# Designing a nanobody against a MaoC-like protein

The target is a MaoC-like domain-containing protein from Ferrovibrio.

Target sequence: MLKLRDLTVGQSFERPGPELTQARFIAFGQLHGTDAPIHTDPDYAAKTPFGGTIAHGMMILAVFESWLCSLFGSTAWDRGGSFQSKLLNVVKAGEPTTYRIKVKTCATDTVTLALTLHSGDRLLAIGEARLRLDLETA

Starting nanobody, numbered sequentially along the chain: EVQLVESGGGLVQAGGSLRLFCAASGFTVSDYMIAWLRQAPGKRREWVALITLDGDTNYADSVKDRFTISRDNAKNTVSLQMNSLKPEDTAIYFCARLRDFEPDLWGQGTQVTVSS

The predicted pose of the binder on its target:
Amino acid sequence: MLKLRDLTVGQSFERPGPELTQARFIAFGQLHGTDAPIHTDPDYAAKTPFGGTIAHGMMILAVFESWLCSLFGSTAWDRGGSFQSKLLNVVKAGEPTTYRIKVKTCATDTVTLALTLHSGDRLLAIGEARLRLDLETA
Amino acid sequence: EVQLVESGGGLVQAGGSLRLFCAASGFTVSDYMIAWLRQAPGKRREWVALITLDGDTNYADSVKDRFTISRDNAKNTVSLQMNSLKPEDTAIYFCARLRDFEPDLWGQGTQVTVSS
């Protein structure tokens, strides 16, 4: 785990996104009651403008939160941190993705992170996280 | 009030052209993905075209190279230019706002009828 107080402006992190398999889309849809055919039926989805099944937005954006927890600990959210994000494009089954975090600001009690999701040159999502520094040593 | 209103439908001869408009009120069209869908009598609603927040466009194979979706941010509208129309394009056309790839707002639709 990384300490928020050790971050510097401009510091960046990358990770590959999870494998976006059809089985994962089906399982996600069953768990959350979001099993519309655009996510779960390849034959149906192939006839749409998407050209194939697409990931649920919630599934894609949740990776940012889980990754932030793995980097900085789950308690980062318990102290009143915030996260917001926006999907710019669809994310197709099998599409290779890269998640990025860049340190935007380092203030006395908060760090602001810019979040992006890419597939090659395509920008798929943007976001921002604000995480509060733990003052346990004070 | 948040709504979408479609217009521009009508009767047209096969091979002809028609332009549909989708006017948004209560929200900014460029903040969302906007789609056109259509429903022919006795058929399920099908996806036709999509425009993303950054302006990328996508089309169903059945309309590719004949239909063009576009967005006019100044007028807060999305349009669908339909060329080389075929009788199988006959349907009620709906625009939809998408949130997380799911429609969360629909218009009432506009009828397009293509005669041979």

All structures and binding outcomes described here are computed, and none has been measured.

## Round 1: F101G

Q: In the binder's CDR3, F101 rests against target residues I54 through G57, plus L87, N89 and V90. What happens when glycine removes its side chain?

A: The mutation is predicted to be beneficial, and this design becomes the template, the basis for further mutations. G101 only grazes target I38 and I54. The binder shifts: its M33 leaves target L87 through N89, while its D54 gains a backbone hydrogen bond with target L88. The new seating may make up for the missing ring.

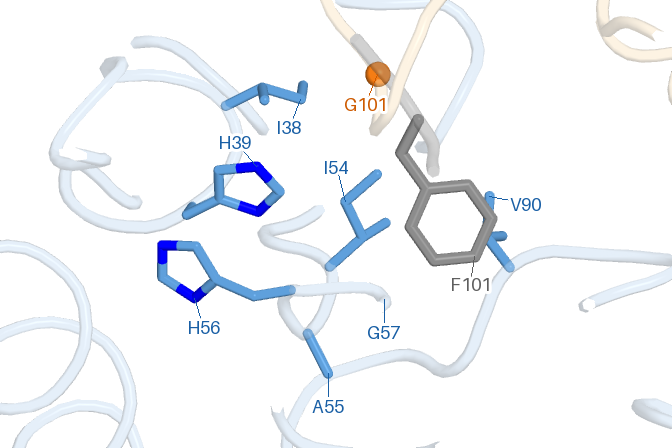
F101G is shown with the old side chain in gray, the new residue in orange and target residues, including I38, I54 and V90, in blue. Each close-up shows one of several predicted models, with close polar atoms joined by dashes; a bond that most other predictions lack is treated as absent in the text.

## Round 2: D54Q, L98Y and G101E

Q: D54 in CDR2 hydrogen bonds with target L88 and N89. In CDR3, L98 brushes target F50, and G101 grazes target I38 and I54. How does enlarging all three fare?

A: The calculation strongly disfavors it, and the template stays. No reliable pose emerges. Crowding or a buried charge could be responsible, but no single mutation can be blamed.

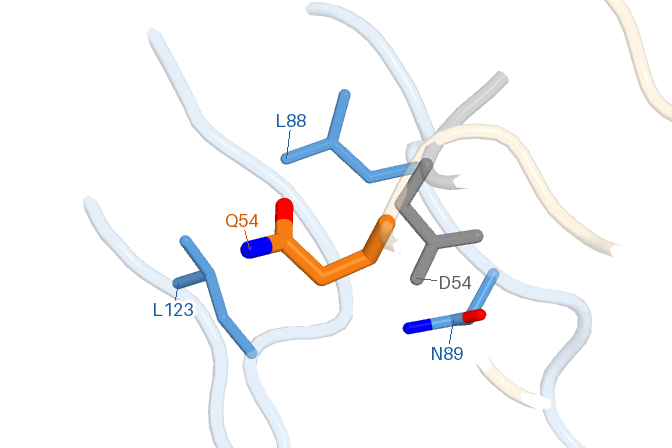
D54Q beside target L88, N89 and L123.

## Round 3: N58L and D100H

Q: N58 in CDR2 touches target P49, while D100 in CDR3 contacts target H56 and hydrogen bonds with target H39 and G57. What do leucine and histidine do here?

A: The pair underperforms in silico and is dropped. L58 adds contact with target F50, and H100 lies against target G57 and L61. The pose shifts, and binder D54 loses its backbone bond with target L88, which may contribute.

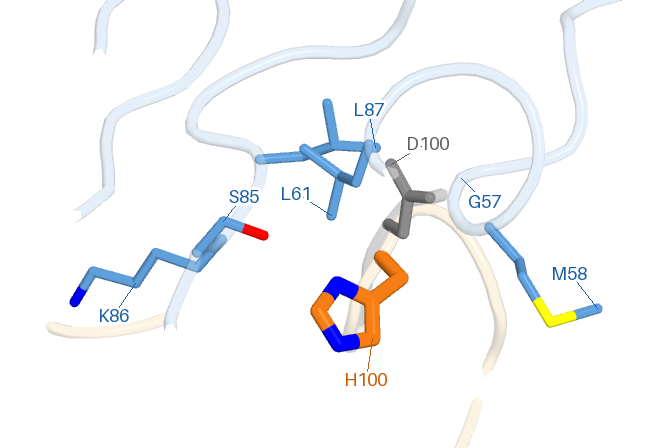
D100H near target G57 and L61, with the old binder overlaid on the new pose.

## Round 4: L98Q, G101N and E102R

Q: L98 and G101 touch the target lightly, and E102 sits against target A36 and I38. What follows from two amides and a charge reversal in CDR3?

A: The combination is predicted to be highly deleterious and is discarded. Without a dependable pose, the cause is uncertain, though polar groups may be stripped of water without finding partners.

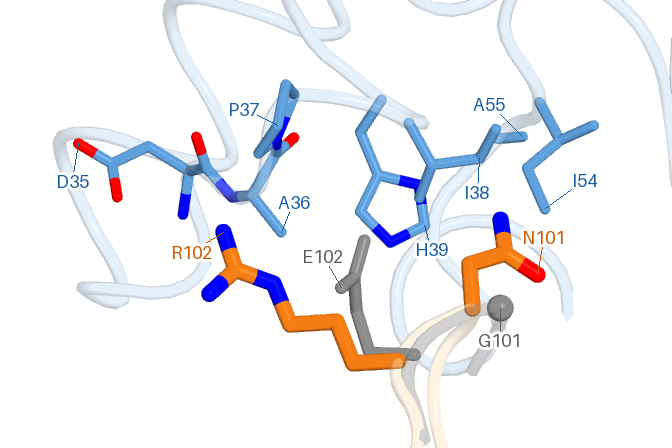
G101N and E102R near target A36, I38 and I54, with the variant overlaid on the earlier pose.

## Round 5: Y59V

Q: Y59 in CDR2 just reaches target P49. Does trading its ring for valine matter?

A: The mutation is predicted to be neutral and is not kept. V59 makes the same glancing contact, suggesting that the ring adds little. Binder D54 loses its hydrogen bond to target N89 at no evident cost.

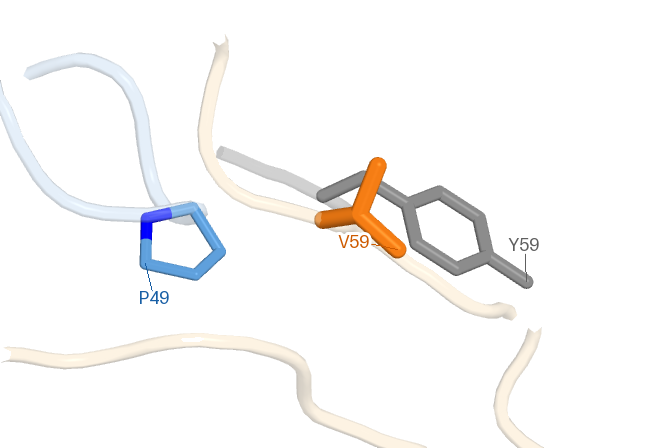
Y59V next to target P49.

## Round 6: N58L

Q: Binder N58 leans on P49 in a target loop. How does leucine fare on its own?

A: It is predicted to stabilize the complex and joins the template. L58 touches both target P49 and F50, a nonpolar pair that probably suits leucine better than an amide. This also points to D100H as the liability in round 3.

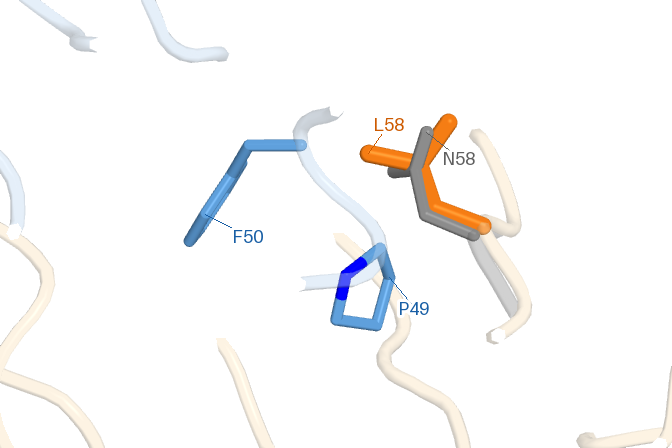
N58L beside target P49 and F50.

## Round 7: L53I, L58N and R99D

Q: L53 in CDR2 touches target L88 and shares a backbone hydrogen bond with it. L58 covers target P49 and F50, and R99 in CDR3 has no lasting contact. What comes of changing all three?

A: The calculation disfavors the set, so the template stands. I53 keeps the bond and reaches target K86, D99 makes no lasting contact, and N58 lets go of target F50. Undoing round 6 is a plausible cause, although the other mutations may contribute.

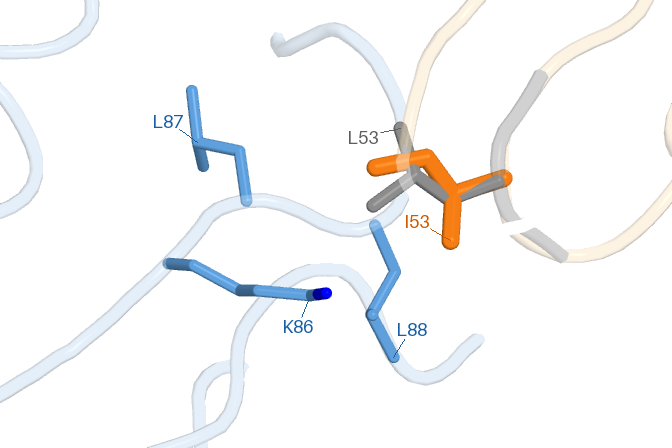
L53I with target K86, L87 and L88.

## Round 8: D54L

Q: Binder D54 bonds backbone to backbone with target L88 and also hydrogen bonds to target N89. What does a nonpolar residue of similar shape do?

A: Leucine is predicted to destabilize the complex and is rejected. It touches target L88 and L123, but both bonds disappear, as do those from binder L53 to target L88 and binder D56 to target N89. Aspartate seems to support a polar network across CDR2.

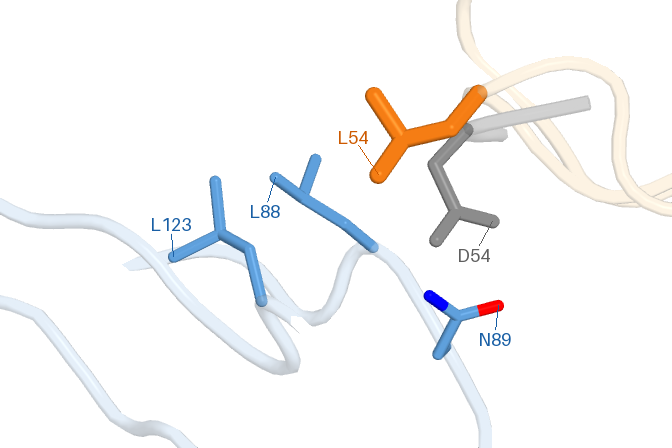
D54L among target L88, N89 and L123.

## Round 9: G101A

Q: Binder G101 sits just within reach of target I38 and I54. What is the effect of adding a methyl group?

A: Alanine underperforms in silico, and glycine remains. A101 makes only faint contacts, including with target A55 and L87, while binder D54 loses its hold on target L88. The methyl may disturb the seating without adding useful packing.

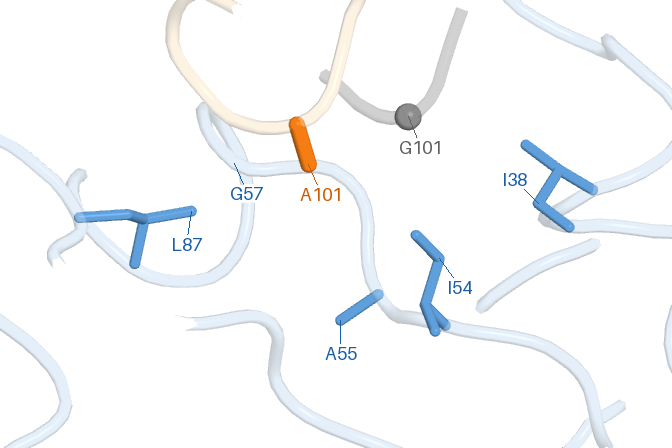
G101A near target I54, A55 and L87.

## Round 10: L53M

Q: Binder L53 lies against target L88, with their backbones hydrogen bonded. How does unbranched methionine compare?

A: It is predicted to be deleterious and is set aside. M53 touches target L87 and L88, but the backbone bond is gone. A branched side chain may hold this part of CDR2 in better register.

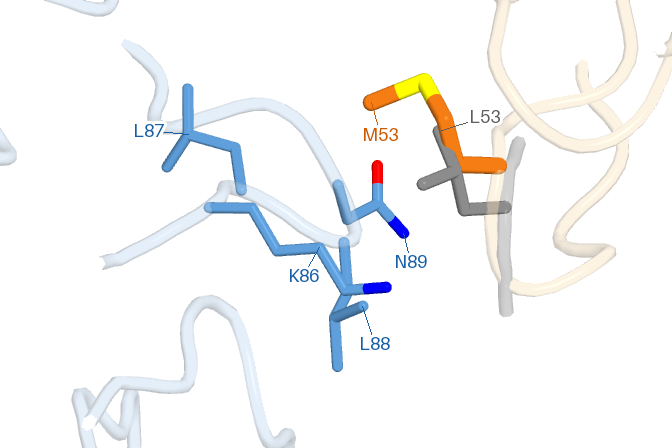
L53M alongside target K86 through N89.

## Round 11: M33F and G101W

Q: M33 in CDR1 contacts target V90, and binder G101 skims target I38 and I54. What happens with aromatic rings at both positions?

A: The calculation shows no clear preference, so the template is unchanged. F33 meets target L87 through N89. W101 contacts target H39, F50, I54, L87 and V90 and bonds to the backbone of target A55. Losses elsewhere, including binder D100's bond to target H39, may offset these gains.

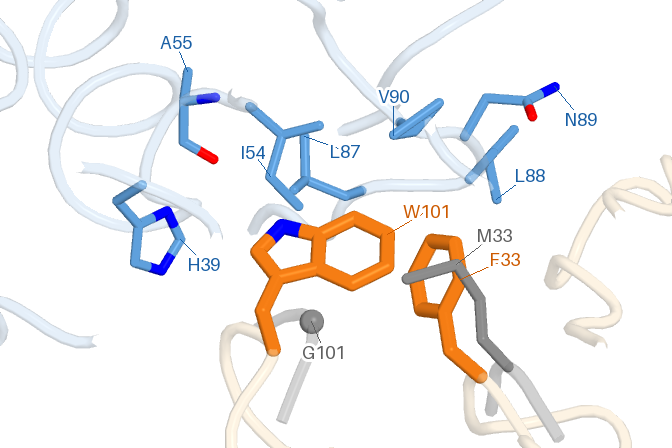
G101W and M33F with target H39, A55 and L87 through V90.

## Round 12: L58P and G101Y

Q: Binder L58 rests on target P49 and F50, while G101 has only its light contacts. How do proline and tyrosine fare?

A: Together they outperform the template in silico, and both are carried forward. The pose shifts, and P58 touches only target P49. Y101 regains the contacts of the original phenylalanine and adds hydrogen bonds to the backbone of target N89 and V91. Its hydroxyl may anchor the ring, and proline may stiffen CDR2, but their contributions cannot be separated.

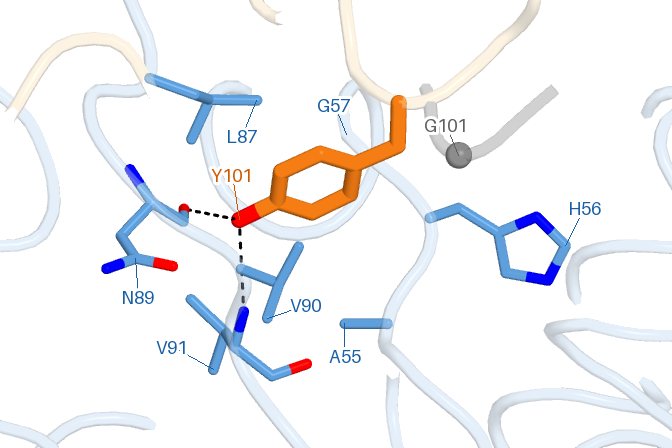
G101Y among target A55, L87, N89 and V91.

## Round 13: L53I

Q: Binder L53 now touches target K86 as well as L88, its backbone partner. Does moving the side chain's branch point matter?

A: The swap is predicted to be neutral, and leucine stays. I53 preserves both contacts and the backbone bond, so either branched residue appears to fit.

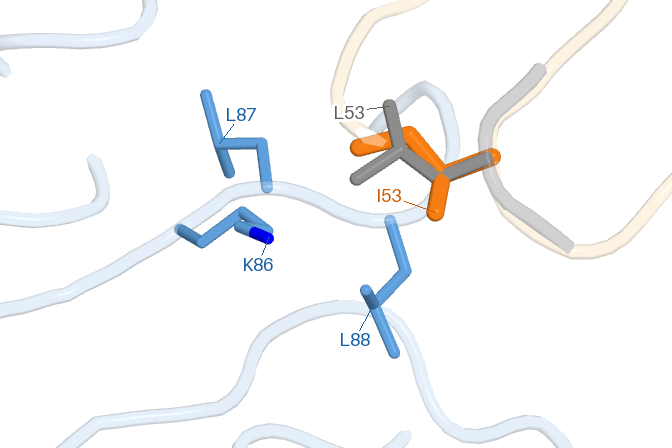
L53I next to target K86, L87 and L88.

## Round 14: D56E

Q: D56 in CDR2 hydrogen bonds to target N89. What happens when the acid grows by one carbon?

A: Glutamate is disfavored by the calculation and is not adopted. E56 forms a salt bridge with target R122 and still touches target N89, but no longer hydrogen bonds to it. The bridge may not repay the lost bond and the added flexibility.

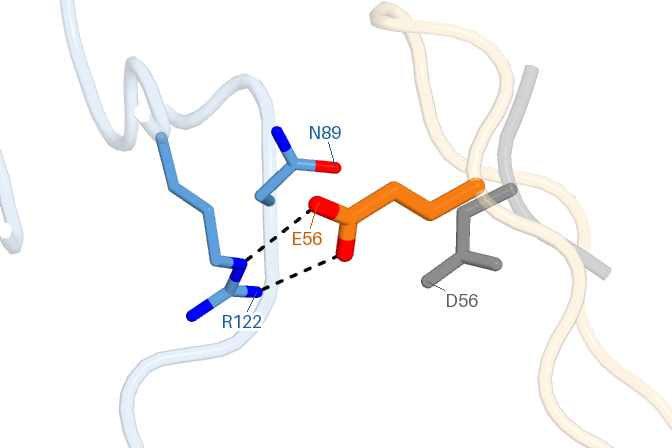
D56E with target N89 and R122.

## Round 15: L53I, Y59V and P103L

Q: Binder L53 contacts target K86 and L88, Y59 brushes target T48 and P49, and P103 in CDR3 has no consistent target partner. What do these mutations do together?

A: They are predicted to stabilize the complex, and all three enter the template. Their own contacts do not change, but binder D31 gains a salt bridge with target K86, and binder D54 regains its backbone bond with target L88. The first two were neutral separately, so losing proline may let CDR3 settle differently. P103L is never tested alone, however, and the benefit may need the combination.

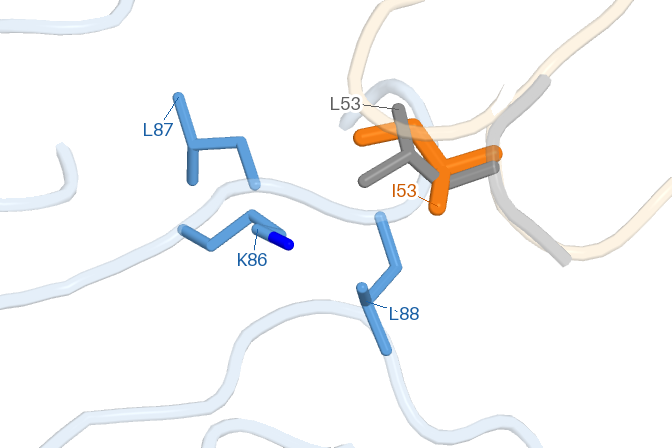
L53I against target K86, L87 and L88.

## Round 16: Y101S

Q: Binder Y101 sits between target I54 through G57 and target L87, N89 and V90, bonding to the backbone of target N89 and V91. What happens when it shrinks to serine?

A: The mutation is predicted to be neutral, and tyrosine is retained. S101 makes only slight contacts, and both hydrogen bonds vanish, along with binder D31's salt bridge. The contacts do not explain why this costs so little.

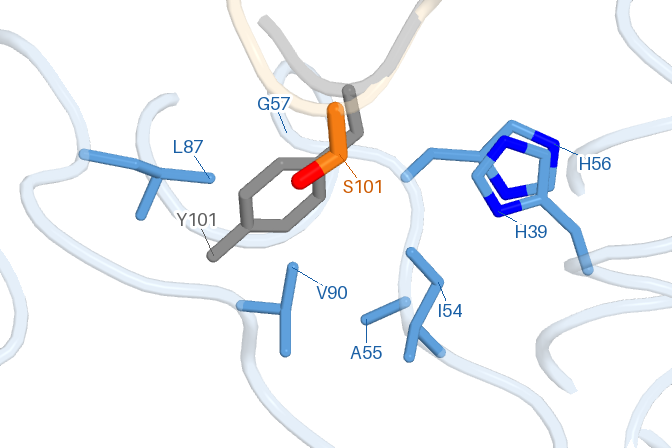
Y101S near target I54, G57, L87 and V90.

## The final design

The best design is the round 15 template, which far outperforms the starting nanobody in silico and has a confidently predicted interface. It carries L53I, N58P, Y59V, F101Y and P103L.

Final sequence: EVQLVESGGGLVQAGGSLRLFCAASGFTVSDYMIAWLRQAPGKRREWVALITIDGDTPVADSVKDRFTISRDNAKNTVSLQMNSLKPEDTAIYFCARLRDYELDLWGQGTQVTVSS

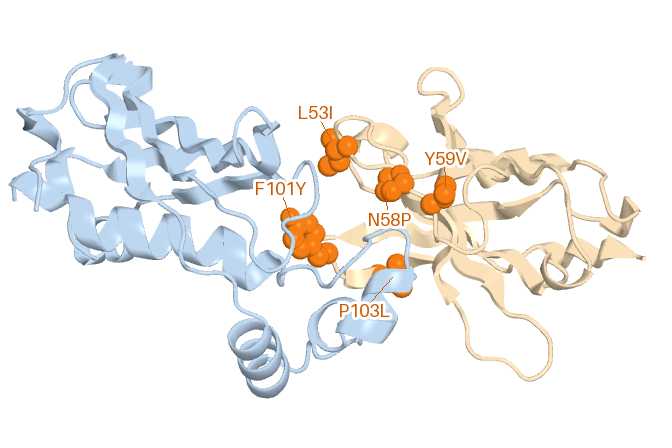
The final complex, with the target in pale blue, the binder in pale orange and side chains that differ from the start as orange spheres.

## What this target wants from a binder

The predictions favor a CDR2 that pairs its backbone with target L88, using leucine or isoleucine at binder position 53. They favor short acids at 54 and 56, which hydrogen bond to target N89, and in the final model binder D56 also reaches target R122. L53M, D54L and D56E each lose hydrogen bonds here and are disfavored.

Target P49 and F50 appear to suit nonpolar partners, supplied by binder W47, L50 and P58. Elsewhere, the model pairs binder acids D31 and E102 with target K86 and H39, respectively.

Binder position 101 follows no simple size rule. Tyrosine makes broad contacts, yet serine does about as well, and glycine outperforms phenylalanine and alanine in earlier templates. The predictions argue against histidine at 100 and against both combinations that bring glutamate or asparagine to 101. Added contacts alone do not reliably improve predicted binding, so judge each mutation also by what it does to the hydrogen bonds around target L88 and N89.